Client: The target is a DUF4180 domain-containing protein from Eubacteriales: MNTIVKNGVTISVADRTLRLESVQDILDLIVSASFMAHSAGVVVFRETLPERFFDLKSGLAGDMLQKFSNYNLRLAIVGDFSGYTSKSLKDFIYECNKGRLIFFKPDLEAAADALSSV

The starting nanobody is: QVQLVESGGGLVQAGGSLRLSCAASERLKDIFVTGWFRQAPGKEREFVAAIVRTLGFKDYADSVKGRFTISRDNNKNTISLQMNSLKPEDTAVYYCAAVSKDDVTPHQLEWDHWGQGTQVTVSS

Predicted starting complex, target first:
């Protein structure tokens, strides 16, 4: 993973070619970002996440995102979320963006701004 | 319980190379993080290198970056440390280590399994 520094905050940026299929892949990512790179936040791209992550009834989003909360590691997911029509998914994205830990942003600049702000 | 056995240590002249190997009793895919530490006489044990289970992210101590390479062979269930451009200050007992559980504390990795160590001596 590459790292960037914005406003004094170290942020890890996951490669677009990663495939984050399971909770175990998320733990591998967390170790690399938090314990190896000493990042306070990580950026993943939407295309690295499986389709069922965005199907909330699958439970995958809850399982994966709980690990970021457990390790107090902030996450931004970069992509175009305007095509999703599920009300529950839209509400989930809206509530996450109001918080401090998980963000859904349109580009890397917006993601880095969110992860480097308190 | 993960068991780790190191091999490949020895005596080498400065500028030389050695390759350490660590055999694991369980599949590497089932061990969260594996890596290498070293301890020189009279000094505290220090981190050398690590590799993460599936995605294969690697980390190195600053003192060995560019000279040492960690790798793994999932078929042989081994982790290797290729050590190039060796210096007398690399002289130490080298330990293979593992973080076996992926429910570690949020502040640090818990290295909970250790090998017996293999001696590396670099003469000037």
């Amino acid at each position: 993973m590459n790292t960037i520094v914005k406003n004094g905050v170290t942020i890890s940026v996951a490669d677009r070619t990663l495939r984050l299929e399971s909770v175990q892949d998320i733990l591998d990512l967390i170790v690399s970002a938090s314990f190896m790179a000493h990042s306070a936040g990580v950026v993943v791209f939407r295309e690295t996440l499986p389709e069922r992550f965005f199907d909330l009834k699958s439970g995958l989003a809850g399982d994966m995102l709980q690990k970021f909360s457990n390790y107090n590691l902030r996450l931004a997911i970069v992509g175009d979320f305007s095509g999703y029509t599920s009300k529950s998914l839209k509400d989930f994205i809206y509530e996450c963006n109001k918080g401090r830990l998980i963000f859904f942003k349109p580009d890397l600049e917006a993601a880095a701004d969110a992860l480097s702000s308190v | 319980q993960v068991q780790l056995v190191e091999s490949g240590g020895g005596l080498v002249q400065a500028g030389g190379s050695l390759r350490l190997s660590c055999a694991a009793s369980e599949r590497l895919k089932d061990i969260f993080v594996t890596g290498w530490f070293r301890q020189a006489p009279g000094k505290e044990r220090e981190f050398v290198a690590a590799i993460v289970r599936t995605l294969g992210f690697k980390d190195y101590a600053d003192s060995v970056k560019g000279r040492f390479t960690i790798s793994r062979d999932n078929n042989k269930n081994t982790i290797s440390l290729q050590m190039n451009s060796l210096k007398p200050e690399d002289t130490a007992v080298y330990y293979c280590a593992a973080v076996s559980k992926d429910d570690v504390t949020p502040h640090q990795l818990e290295w909970d399994h250790w090998g017996q160590g293999t001696q590396v001596t670099v003469s000037s």

Consultant: All structures and binding changes here are computed predictions, not measurements.

Client: Numbering sequentially, the first candidate swaps binder Thr54 to Arg. The threonine, in CDR2, makes a backbone hydrogen bond to target Asp28. Is predicted binding tighter or looser?

Consultant: Tighter, so this becomes the baseline. Arg54 keeps that bond and adds a salt bridge to target Asp25. A long, positive side chain probably suits this acidic stretch of helix.

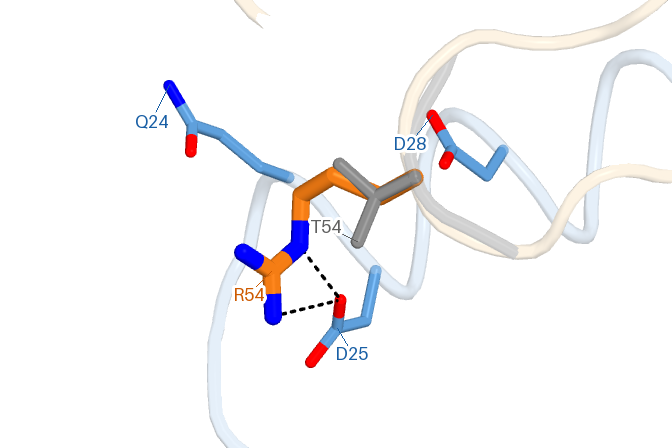
Thr54 to Arg, with the old side chain gray, the new orange, and target Gln24, Asp25 and Asp28 blue. Each close-up shows one of several predicted models, with close polar atoms joined by dashes; the text follows the consensus of the predictions, so the two can differ.

Client: Next come Phe57 to Ile in CDR2 and Thr105 to Leu in CDR3. The phenylalanine touches target Met1, Leu18, Asp28, Leu29 and Ser32; the threonine grazes target Phe35 and Tyr71. Is binding worse?

Consultant: No, it is predicted to improve, and both swaps join the baseline. Ile57 keeps all those contacts except Ser32, Leu105 only brushes Tyr71, and binder Val33 and Ala50 now meet target Met36. The surfaces may settle together better, but neither swap can be credited alone.

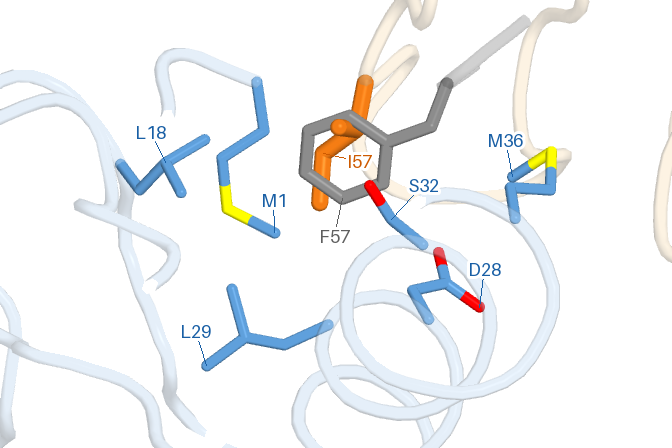
Phe57 to Ile, with target Met1, Leu18, Asp28, Leu29 and Ser32.

Client: Is Phe32 to Ile with Val99 to Ile an upgrade? Binder Phe32, in CDR1, rests against target Leu27, Asp28 and Val31; Val99, in CDR3, against target Phe35.

Consultant: No, a large predicted downgrade. Ile99 still meets Phe35, but Ile32 reaches only Val31. Losing the broad aromatic ring is a plausible cause, though the swaps come together.

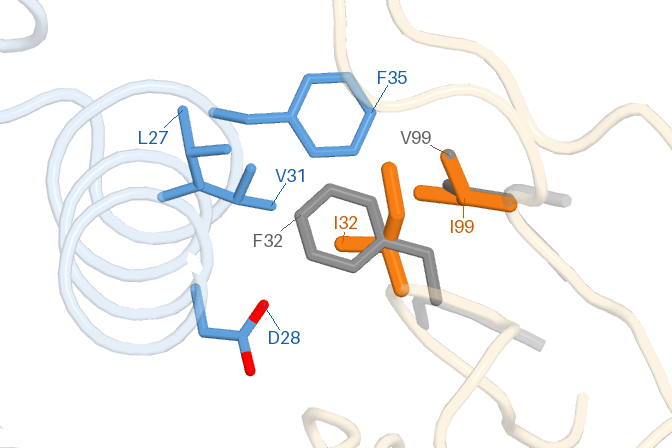
Phe32 to Ile and Val99 to Ile, with target Leu27, Asp28, Val31 and Phe35.

Client: In CDR3, Val104 makes a backbone hydrogen bond to target Tyr71. Does Val104 to Ser tighten or loosen binding?

Consultant: It loosens it greatly in the model. Ser104 has no stable target contact, and binder Asp103 loses its salt bridge to target Lys67. The branched valine may hold the loop in shape.

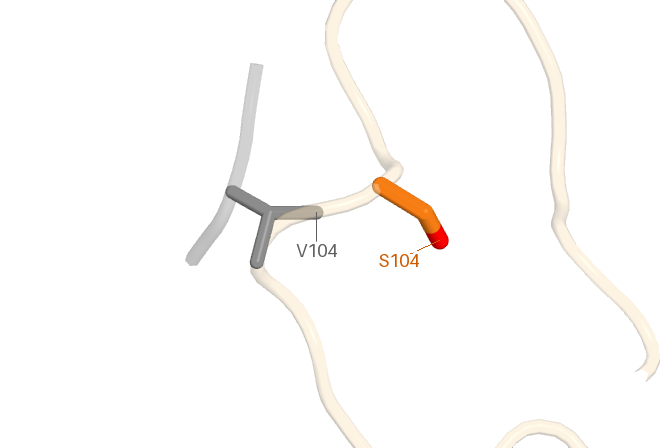
Val104 to Ser, with the old binder overlaid on the new pose.

Client: Binder Lys58, in CDR2, hydrogen-bonds to target Met1, backbone to backbone. Is the candidate worse after Lys58 to Thr?

Consultant: Yes, it is predicted to bind worse. The bond survives, and only binder Val33's contact with target Met36 goes, so the contacts offer little explanation.

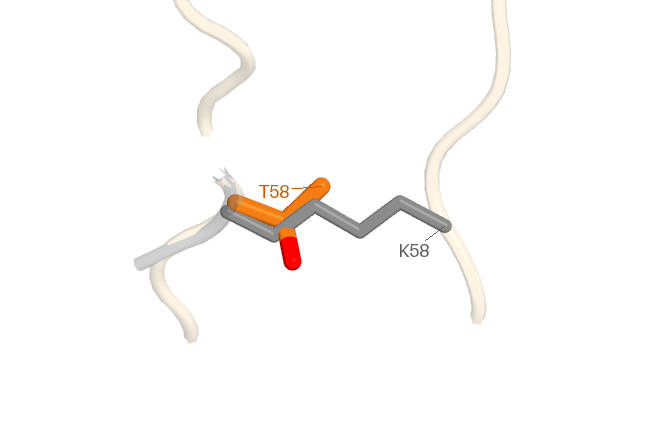
Lys58 to Thr in close-up.

Client: Is Phe32 to Leu with Pro106 to Tyr an upgrade? The phenylalanine covers target Leu27, Asp28 and Val31, and the CDR3 proline lies against target Tyr71.

Consultant: No, a steep computed downgrade. Tyr106 still touches Tyr71, while Leu32 retains only Val31. Suspicion again falls on the missing ring, although losing proline's stiffness could contribute.

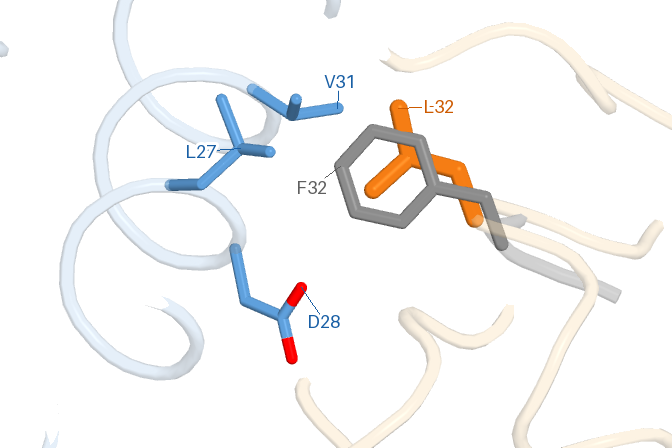
Phe32 to Leu, with target Leu27, Asp28 and Val31.

Client: Leu109 in CDR3 leans on target Phe35. Is the Leu109 to Asp candidate tighter or looser than the baseline?

Consultant: Far looser, by prediction. Asp109 hardly reaches Phe35, and a short, charged side chain is probably a poor partner for that hydrophobic ring.

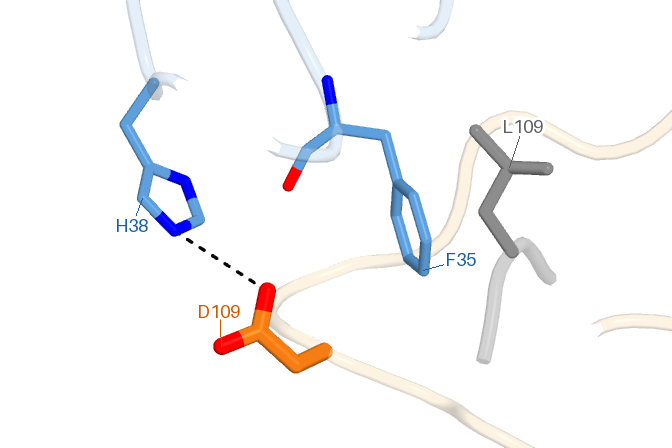
Leu109 to Asp, with the old binder overlaid, beside target Phe35 and His38.

Client: Binder Arg54 lies along target Gln24 and Asp28, besides making its salt bridge and backbone bond. Does Arg54 to Lys bind worse?

Consultant: Yes, modelled binding is worse. Lysine keeps both polar interactions but loses the packing. Charge alone seems insufficient; arginine's broad, flat tip may supply useful surface.

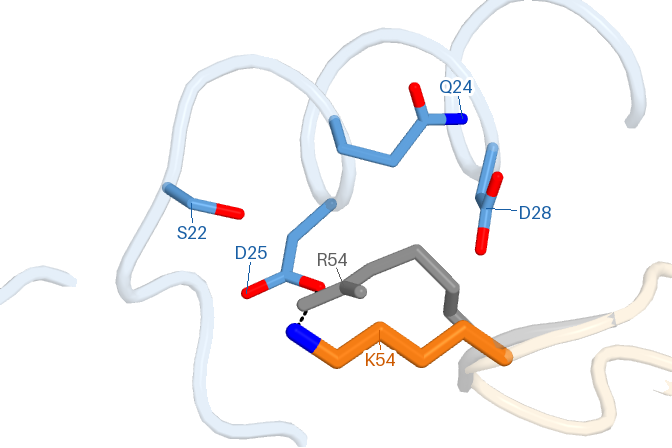
Arg54 to Lys, with target Ser22, Gln24, Asp25 and Asp28.

Client: Is binder Phe32 to Ser, replacing the ring over target Leu27, Asp28 and Val31, an upgrade?

Consultant: No, it is a large predicted downgrade. The serine merely skims Val31, and binder Arg54 loses its bridge to target Asp25. This lone swap supports the idea that the ring anchors CDR1 on the helix.

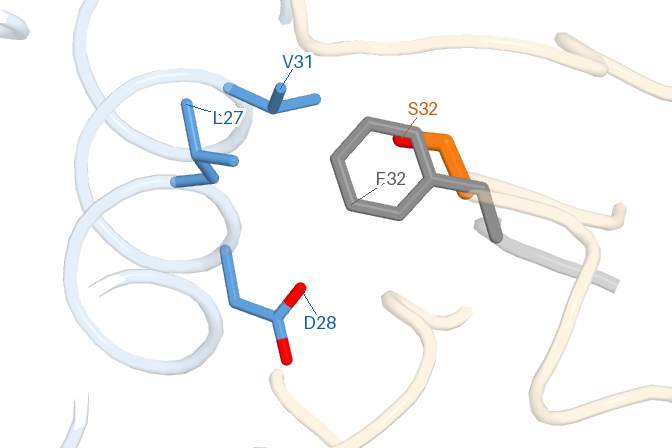
Phe32 to Ser, with target Leu27, Asp28 and Val31.

Client: Now Arg54 to Val with Leu55 to Val, in CDR2. The arginine contacts target Gln24, Asp25 and Asp28; the leucine, target Leu18, Asp25 and Asp28. Tighter or looser?

Consultant: Much looser is the prediction. The model cannot place this binder reliably, so its contacts are unknown. Valine cannot form the salt bridge, which may be part of the cause.

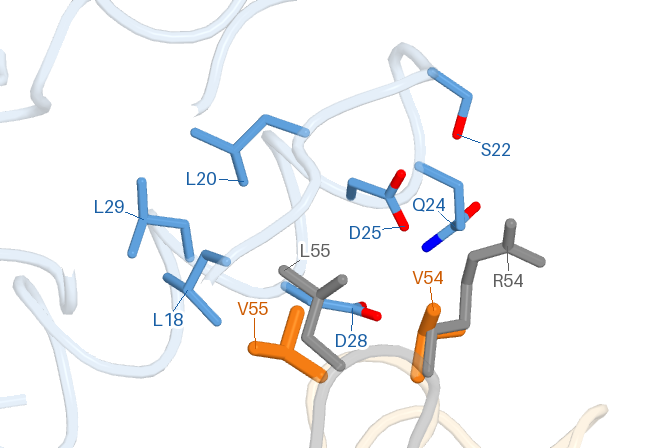
Arg54 to Val and Leu55 to Val, with target Leu18, Gln24, Asp25 and Asp28.

Client: Val52 in CDR2 sits against target Asp28 and Val31. Is binding worse after Val52 to Ser?

Consultant: No, it is expected to be better, and the swap enters the baseline. Ser52 gives up Val31 but stays against Asp28 and hydrogen-bonds to it. A small hydroxyl likely suits that carboxylate better than valine's methyl groups do.

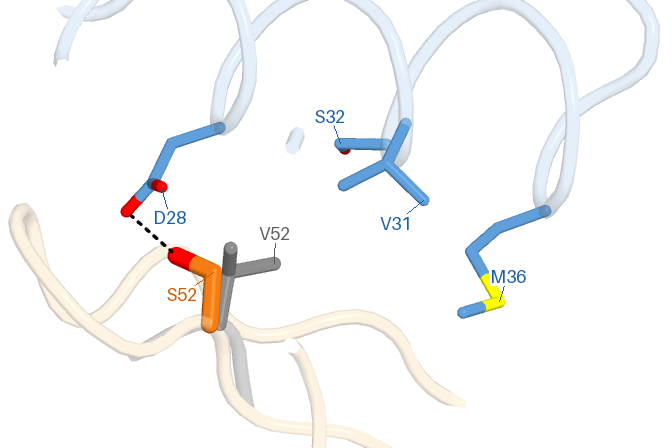
Val52 to Ser, with target Asp28, Val31, Ser32 and Met36.

Client: Asp103 in CDR3 touches target Leu27 and pairs with target Lys67. Is Asp103 to Thr an upgrade?

Consultant: No, a major modelled downgrade. Thr103 gains a backbone hydrogen bond to target Tyr71 but loses both earlier contacts, suggesting that the negative charge facing Lys67 matters.

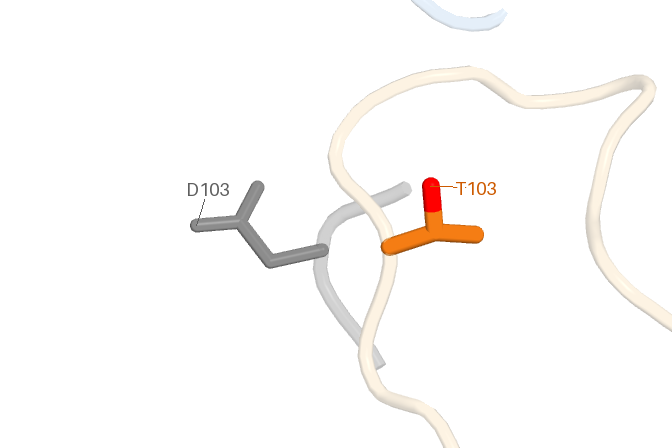
Asp103 to Thr, with the old binder overlaid on the new pose.

Client: What about Leu109 to Ser with Trp111 to Phe? Both CDR3 residues contact target Phe35, and the tryptophan also reaches target Met36. Tighter or looser?

Consultant: Far looser, as computed. Ser109 scarcely meets Phe35, and Phe111 keeps only Met36. Uncovering Phe35 probably hurts, and either swap could be responsible.

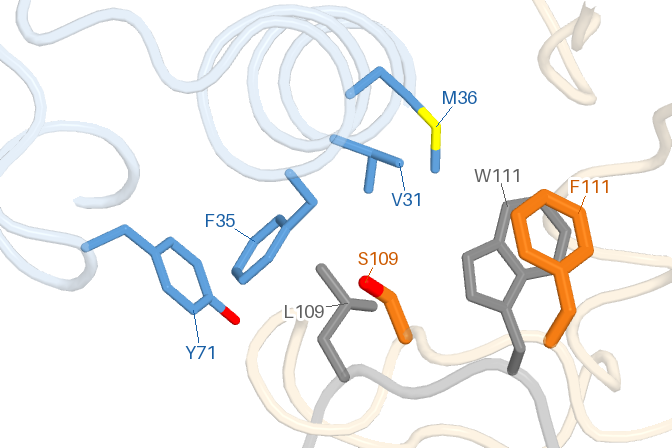
Leu109 to Ser and Trp111 to Phe, with target Val31, Phe35, Met36 and Tyr71.

Client: Binder Ile31, in CDR1, has no lasting target contact. Is Ile31 to Asn worse than the baseline?

Consultant: Yes, predicted binding is much worse. Asn31 grazes target Asp28, while binder Val33, Phe47 and Ser52 each lose a packing contact and others gain some. The contacts give no clear cause; isoleucine may support the loop's shape.

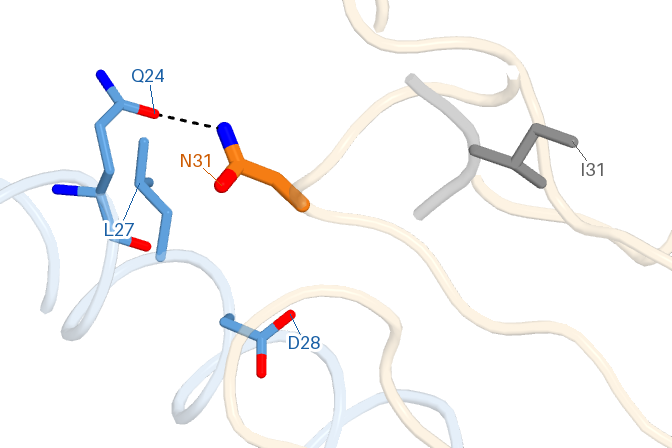
Ile31 to Asn, with the old binder overlaid, beside target Gln24, Leu27 and Asp28.

Client: Is Val99 to Ile with Leu109 to Ser an upgrade? In this baseline, the valine only brushes target Phe35, while the leucine presses against it.

Consultant: No, a predicted downgrade. Ile99 skims target Met36 and Ser109 still meets Phe35, but binder Asp103 loses its salt bridge and Val104 its backbone bond. CDR3 may be shifting.

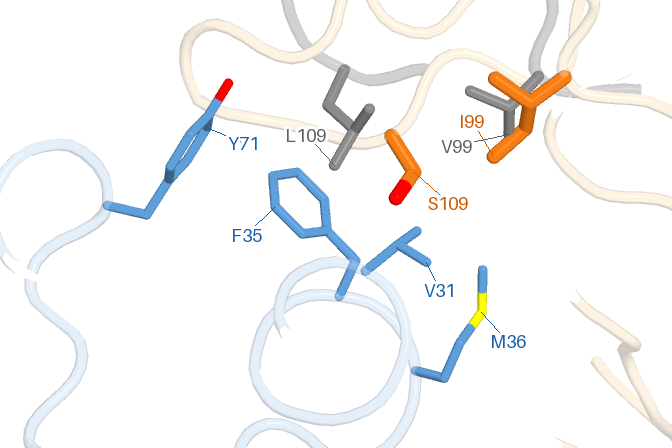
Val99 to Ile and Leu109 to Ser, with target Val31, Phe35, Met36 and Tyr71.

Client: And Leu109 to Ser alone, at that same contact with target Phe35: tighter or looser?

Consultant: Much looser in the prediction. Ser109 has little contact with Phe35, so this position seems to need hydrophobic bulk. The milder loss alongside Ile99 suggests partial compensation.

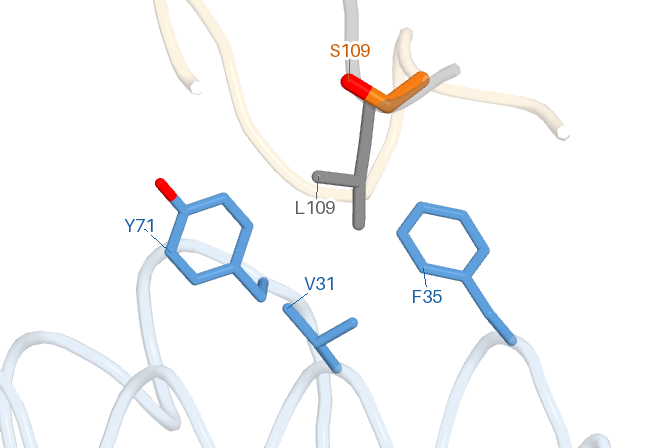
Leu109 to Ser, with target Val31, Phe35 and Tyr71.

Client: Which design is best overall?

Consultant: The one carrying Val52 to Ser, Thr54 to Arg, Phe57 to Ile and Thr105 to Leu. It has a confidently modelled interface and is predicted to bind far better than the start: QVQLVESGGGLVQAGGSLRLSCAASERLKDIFVTGWFRQAPGKEREFVAAISRRLGIKDYADSVKGRFTISRDNNKNTISLQMNSLKPEDTAVYYCAAVSKDDVLPHQLEWDHWGQGTQVTVSS

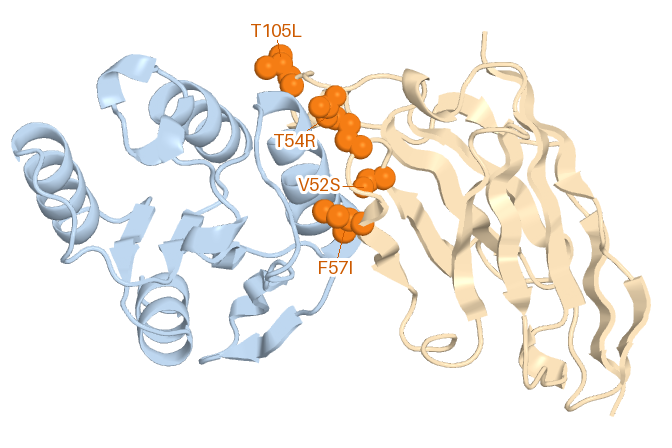
The final complex, with the target pale blue, the binder pale orange and the changed side chains as orange spheres.

Client: What does this target want from a binder?

Consultant: The predictions favor polar partners for its charges: binder Arg54 for target Asp25, Ser52 for target Asp28, and Asp103 for target Lys67. They also favor hydrophobic cover: aromatic Phe32 over target Leu27 and Val31, Ile57 on target Leu18 and Leu29, and bulky Leu109 and Trp111 around target Phe35.

They argue against shrinking binder position 32, putting small polar or charged residues at 109, or replacing Arg54, even with lysine. They also favor keeping binder Ile31, Lys58 and Val104, whose side chains appear to matter despite making little direct contact.